# Side-chain swaps in a minibinder for Apoptosis 2 inhibitor-like Protein

This site on Apoptosis 2 inhibitor-like Protein, from Tenebrionidae, poses a mixed chemical problem. Its helices set hydrophobic side chains among charged and polar ones, and an adjoining loop exposes backbone groups. A binder has to cover the greasy surface while compensating polar groups for the water they lose.

Target sequence: MTQNLCDVLQTNLEYCFEANRKSTFKKWVFSDKVMCNAAKLAEAGFIFVGNSLEPDSVKCFLCNKSLDCWAEDDDPWTEHIKHSPKCSFAKKNKPEKSLTLSEFIDFRNELIERVVDRALQESLEDVKGQVDDILQMMSALK

The starting binder, two helices joined by a loop: NLRKKLKNIMNIILLLLLKLSNKKEDEEVRELAKELGVDFTFGEDEENKEIAEKFIEGLNKYAIKFVKDMEKFIEEILK

Predicted structure:
Amino acid sequence: MTQNLCDVLQTNLEYCFEANRKSTFKKWVFSDKVMCNAAKLAEAGFIFVGNSLEPDSVKCFLCNKSLDCWAEDDDPWTEHIKHSPKCSFAKKNKPEKSLTLSEFIDFRNELIERVVDRALQESLEDVKGQVDDILQMMSALK
Amino acid sequence: NLRKKLKNIMNIILLLLLKLSNKKEDEEVRELAKELGVDFTFGEDEENKEIAEKFIEGLNKYAIKFVKDMEKFIEEILK
Repeated sequence: MTQNLCDVLQTNLEYCFEANRKSTFKKWVFSDKVMCNAAKLAEAGFIFVGNSLEPDSVKCFLCNKSLDCWAEDDDPWTEHIKHSPKCSFAKKNKPEKSLTLSEFIDFRNELIERVVDRALQESLEDVKGQVDDILQMMSALK
Repeated sequence: NLRKKLKNIMNIILLLLLKLSNKKEDEEVRELAKELGVDFTFGEDEENKEIAEKFIEGLNKYAIKFVKDMEKFIEEILK
């Protein structure tokens, strides 16, 4: 069943908010007394996407970089910028409460653009294939 | 078949319109925040945080409604 754009967009926009990202960490592998805790991961832009096979897998809400194999003393912000140096959220290195309204809106709009660009790229690749088939057929008629 | 091809083209147009609208919105909000002097930080004041959150949730609701309305419009045209 193909997930529609409305559902995809709604889910992605939900994770612009730090509290909603934190709510995904229902069964995090470490206690909240260590550096690599659920609150700090959510602060650094991550949502929990783990399961019984990959119990510490997380993903950035904006750049979609997935990380796992965490150690208790890992700093989520440091690991985020290290592994995704082009992510604008990781580069900002600020918790949500330190963002201005403009900065928050910038991340929201960047997220919408990335979601739309992925969907658009998929649709255009389908159309390009159809156009290439037509052009090949037209060339054969000469 | 033709219905599916038309639906795909209309969905591409929807995606392009959403992308353009989002860029324009960002530019307008940034300029307005500067002009009004209301570009506060989220943790500065709880009342300002609540207003900002409601504003952003409103923008999100509008974007979702736009996509829903366009999807309904496309289905009606192809009916």

All structures and outcomes here are computed, so any change in binding is a prediction rather than a measurement. Each design is built on and compared with the best so far, called the template.

## K5->L + T41->P

With K5->L + T41->P, the modelled interface improves. In the binder's first helix, K5 only grazes target Q130, whereas leucine rests against both Q130 and the hydrophobic V127. In the loop, proline keeps contact with target S98 but not L99, and a backbone hydrogen bond to target L101 gives way to one with K97. Better packing or a stiffer loop could be responsible, and both swaps enter the template.

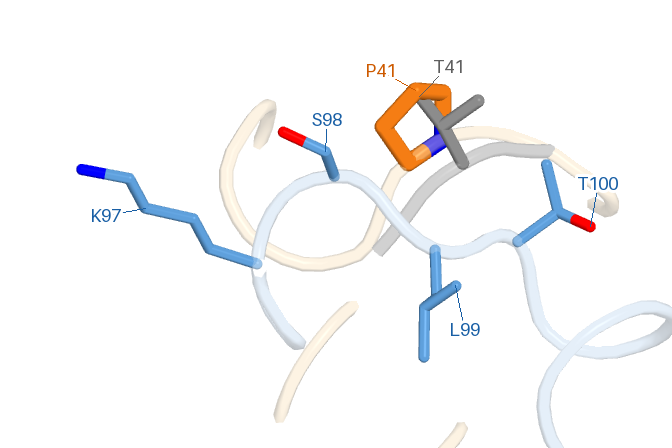
T41->P beside target K97, S98, L99 and T100, with the old side chain gray, the new one orange and the target's residues blue. In every panel, a dashed line is a polar contact in that particular model; the text follows the consensus of the predictions, so the two can differ.

## R30->N + D39->E

R30->N + D39->E is predicted to be harmless but no help, so the template stands. Position 30 trades its salt bridge with target D106 for a hydrogen bond. The longer acid at 39 loses the hydrogen bonds to target T100, L101 and S102. Binder F55 gains contact with target I105, though it is unclear why the losses cost so little.

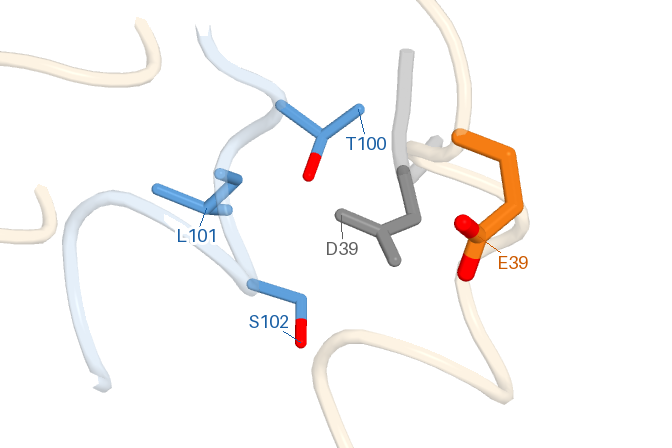
D39->E with target T100, L101 and S102.

## F42->M

F42->M leaves the modelled interface about level and is not kept. Methionine gives up target K97, but still lies against T100, L101 and F104 and retains the backbone hydrogen bond with L99. A flexible hydrophobic side chain can apparently stand in for this loop's ring.

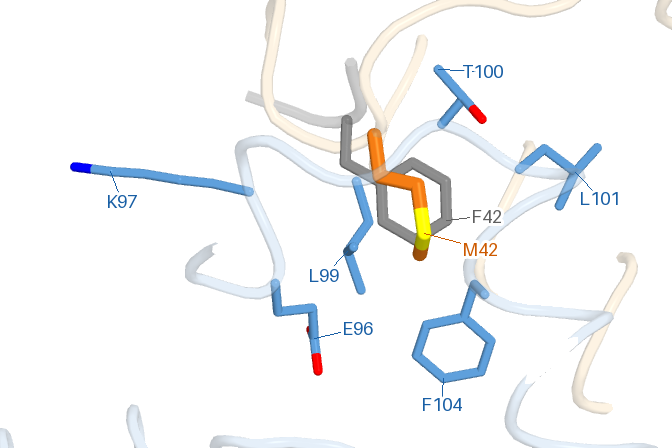
F42->M among target E96, K97, L99, T100, L101 and F104.

## N60->E

The predicted effect of N60->E is strongly negative. From the second helix, N60 touches target L13 and hydrogen-bonds to R108. Glutamate might seem a natural partner for arginine, yet the binder can no longer be placed reliably. Perhaps the spot needs a short, neutral amide.

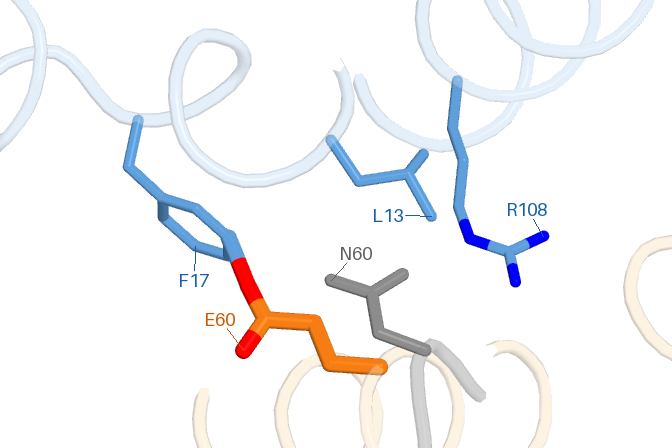
N60->E near target L13, F17 and R108.

## N8->Q + V67->H

N8->Q + V67->H is inferior by the score. Glutamine preserves the hydrogen bond to target Q130 and reaches V127. Histidine meets target L5 and C6 as valine does, but nearby binder I64 loses target L9. A polar ring may fit this hydrophobic patch poorly, although either swap could be at fault.

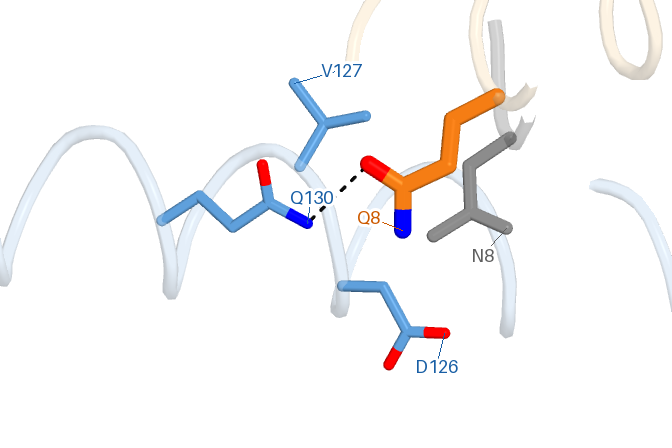
N8->Q with target D126, V127 and Q130.

## D26->L + L59->A

The predicted effect of D26->L + L59->A is neutral, and neither swap is retained. Leucine at 26 forfeits the salt bridge to target R108 and sits against D106 and N109. Alanine at 59 loses the packing with target I105 and R108, but its backbone still hydrogen-bonds to R108. Neither original side chain seems essential.

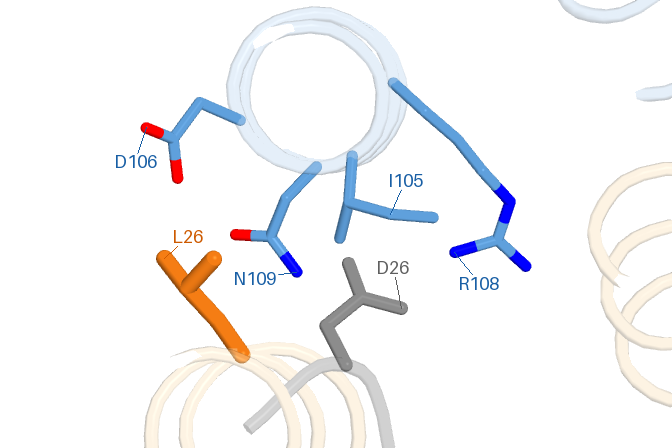
D26->L beside target I105, D106, R108 and N109.

## N22->Y

With N22->Y, the modelled interface deteriorates. This first-helix asparagine hydrogen-bonds to target R108 and N109 while touching I112. Tyrosine lies against N109 and I112 and bonds to the N109 backbone, but the R108 bond disappears, and binder V29 loses target I105. The ring is probably too large to reproduce the amide's bonding.

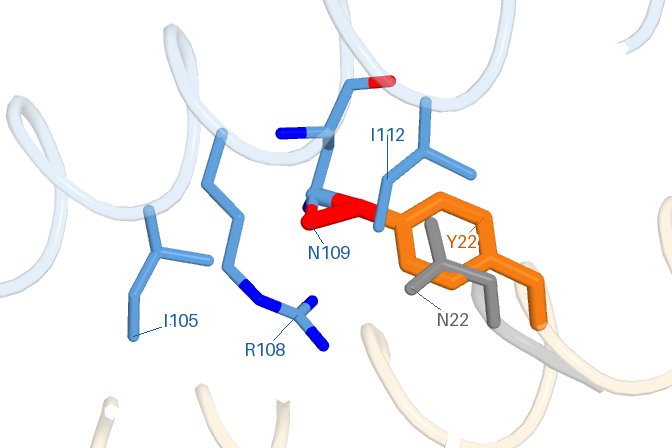
N22->Y with target I105, R108, N109 and I112.

## R30->K + F40->E

R30->K + F40->E roughly ties with the template, which stays. Lysine reproduces arginine's contact with target S102 and its salt bridge to D106. Residue 40 only skims target L99, T100 and L101 in either form, which may be why so drastic a chemical change is tolerated.

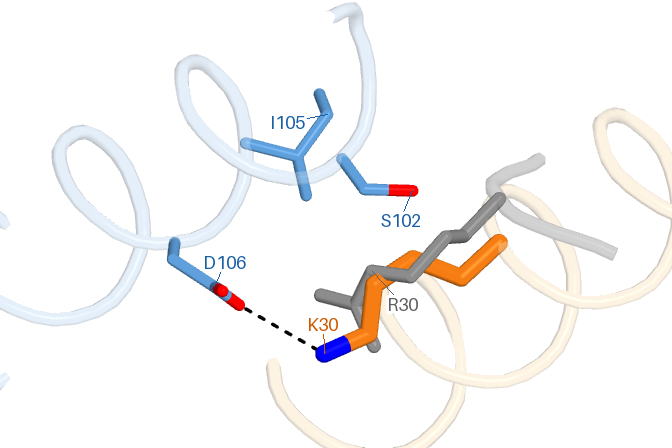
R30->K near target S102, I105 and D106.

## G43->W

G43->W is predicted to be harmful. Glycine pairs its backbone with that of target K97. Tryptophan instead leans on K97 and F104 and bonds to the L99 backbone, while binder F42 loses its hold on target K97 and binder D39 its bond to target L101. The added bulk seems to disturb the pairing between the two loops.

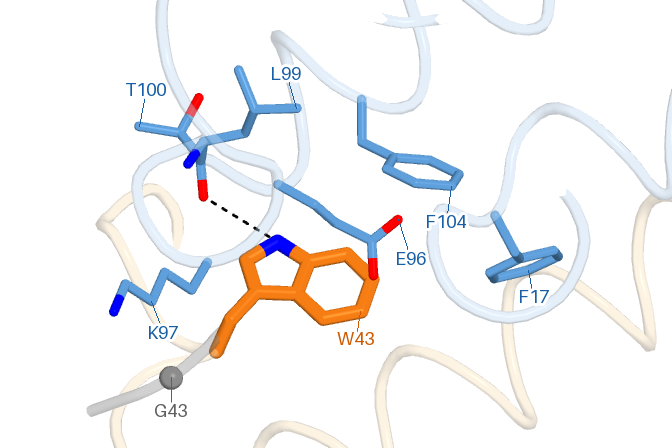
G43->W among target F17, E96, K97, L99, T100 and F104.

## L15->D + L18->S

The modelled interface deteriorates sharply with L15->D + L18->S. In the template's first helix, L15 covers target L5, V116, A119 and L120, and binder L18 also meets V116. The new design has no dependable docking arrangement. Removing hydrophobic cover and forcing a charge against this patch is the likely cause, though the swaps are not separated.

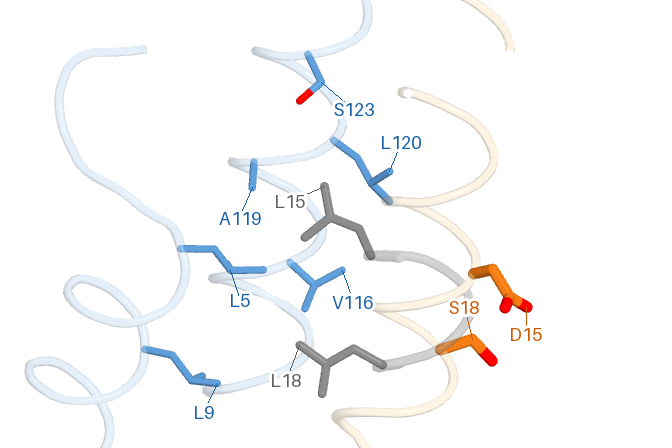
L15->D + L18->S laid onto the earlier design's pose, with target L5, L9, V116, A119, L120 and S123.

## E57->F

E57->F is predicted to be helpful and joins the template. Both side chains reach from the second helix to target F17, so the partner is unchanged. An aromatic ring presumably makes a better neighbour for phenylalanine than a carboxylate, which prefers to stay hydrated.

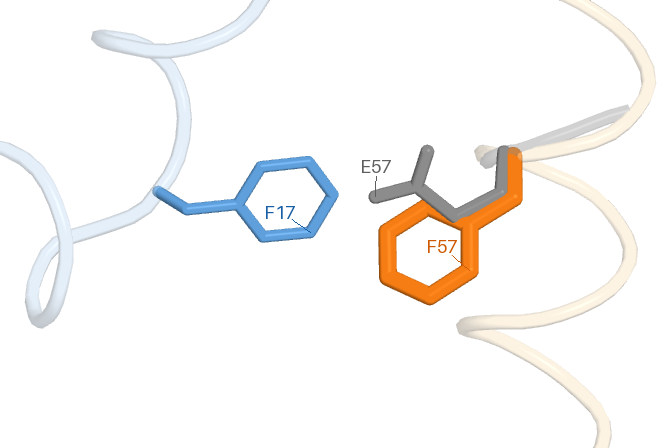
E57->F beside target F17.

## N8->F + A52->L

For N8->F + A52->L, the predicted effect is negative. Phenylalanine exchanges the hydrogen bond to target Q130 for contact with S123 and V127. Meanwhile binder L5 loses target V127 and Q130, and binder I12 loses target S123, suggesting that the ring displaces its neighbours. Leucine at 52 may also contribute, since it engages target L101 less than alanine does.

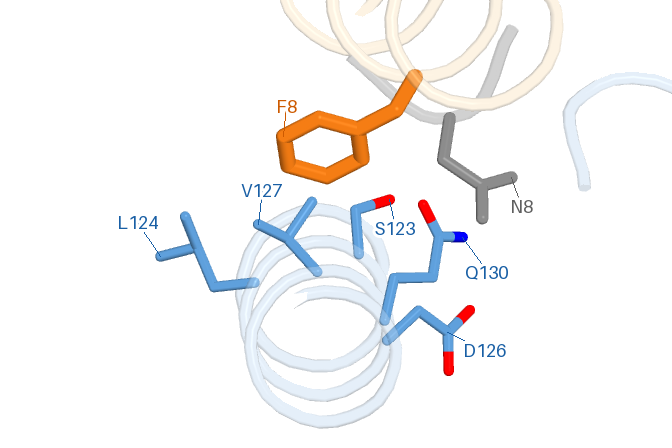
N8->F with target S123, L124, D126, V127 and Q130.

## D26->S + R30->K

D26->S + R30->K is superior by the score and becomes the template. Serine replaces aspartate's packing and salt bridge to target R108 with a hydrogen bond to N109. Lysine keeps the bridge to target D106 and adds contact with S102 and I105. Since R30->K brings no gain alongside F40->E, serine or the combination may matter, but neither swap is tested alone.

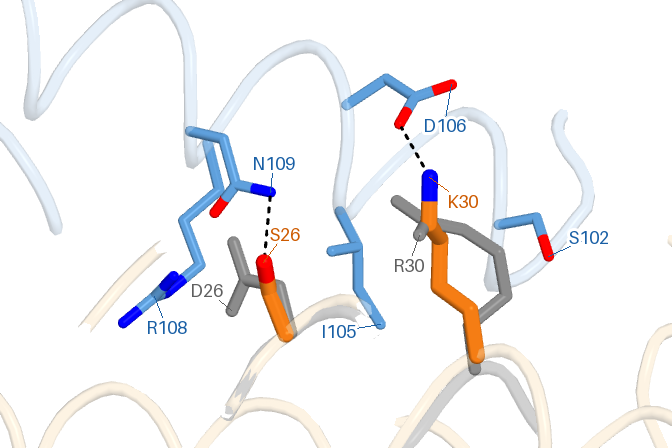
D26->S + R30->K near target S102, I105, D106, R108 and N109.

## N60->M

N60->M is predicted to be very harmful. Methionine could in principle suit target L13, but it cannot replace asparagine's hydrogen bond to R108, and no convincing complex emerges. With both an acid and a hydrophobe faring badly, the position appears to need asparagine's combination of size and polarity.

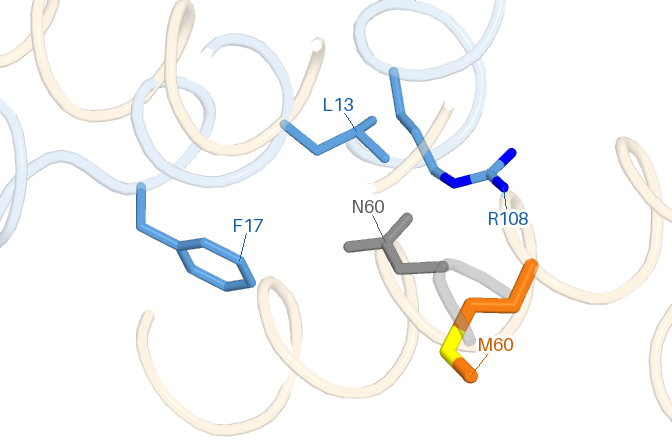
N60->M laid onto the earlier design's pose, with target L13, F17 and R108.

## L5->E + A52->R

The modelled interface deteriorates with L5->E + A52->R. Glutamate abandons leucine's packing against target V127 and Q130, merely brushing Q130 and I134. Arginine, like leucine before it, makes poorer contact with target L101 than alanine. Each swap puts a charge where a nonpolar contact was, so both plausibly contribute.

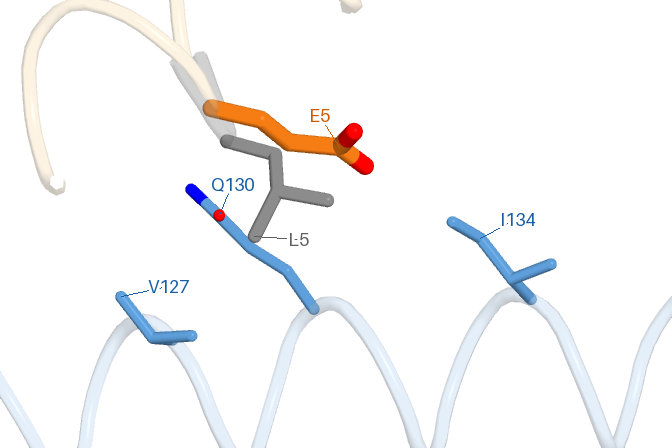
L5->E beside target V127, Q130 and I134.

## A33->M + F40->L

A33->M + F40->L is far inferior by the score. Methionine settles against target L101 and S102, where alanine hardly reaches L101, and residue 40 remains peripheral. Binder P41 loses target S98, but binder S26, K30 and D39 gain contacts. These changes do not explain so large a drop.

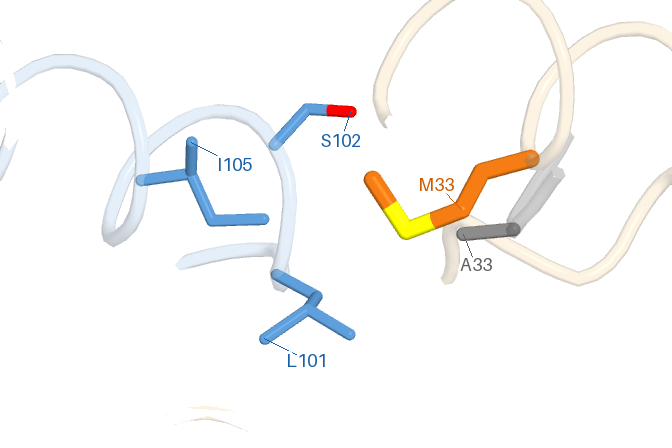
A33->M with target L101, S102 and I105.

## N22->L + E71->L

N22->L + E71->L has a strongly negative predicted effect. Leucine at 22 keeps contact with target I112 but cannot hydrogen-bond to R108 or N109. At 71, glancing contacts with target N4, L5 and C6 give way to packing against T2. The tyrosine result points to the lost amide at 22, though a cost at 71 cannot be excluded.

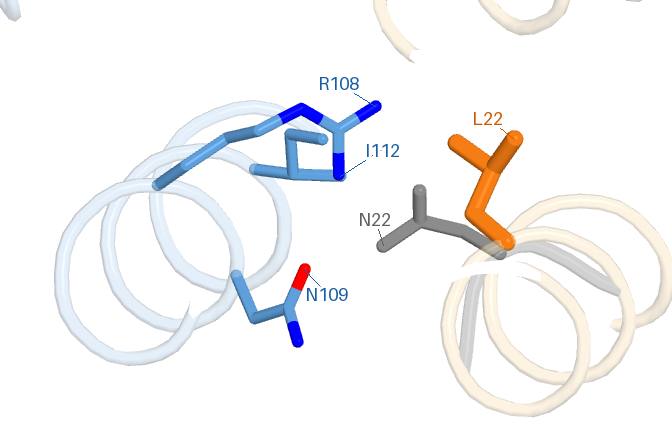
N22->L near target R108, N109 and I112.

## K5->L + D26->S + R30->K + T41->P + E57->F

The best design carries these swaps and is far superior to the start by the score, with a confidently predicted interface.

Final sequence: NLRKLLKNIMNIILLLLLKLSNKKESEEVKELAKELGVDFPFGEDEENKEIAEKFIFGLNKYAIKFVKDMEKFIEEILK

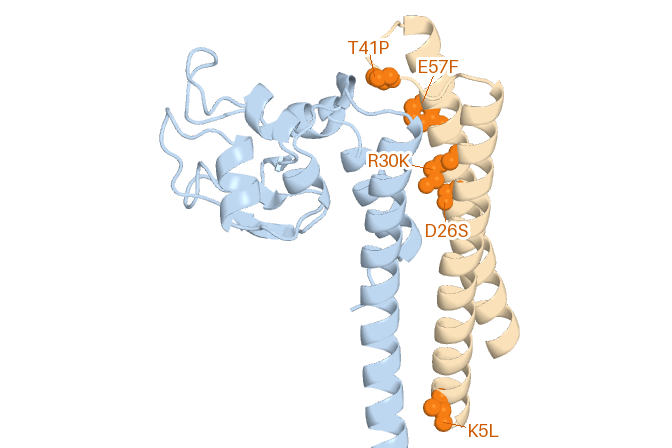
The whole final complex, target pale blue and binder pale orange, with side chains that differ from the start as orange spheres.

## What this target wants

The predictions favor hydrophobic cover on both sides of a polar centre. The binder's first helix lays I12, L15 and L18 over the target surface around V116 and L120, with binder L5 reaching target V127. The second helix offers an aromatic ring at 57 to target F17, I56 to target F17, L101 and F104, and I64 and V67 to the patch around target C6.

In the centre, they favor compact polar side chains facing target R108 and N109: asparagine at binder 22 and 60, and serine at 26, accompanied by lysine at 30 opposite target D106. In the binder's loop, they favor a sizeable hydrophobe at 42 and glycine at 43, allowing backbone pairing with target K97 and L99.

They argue against replacing either central asparagine or adding bulk at binder 43. Less certainly, because the evidence comes from paired swaps, they also disfavor acids at 5 and 15, a polar side chain at 18 or 67, and larger residues at 8, 33 and 52.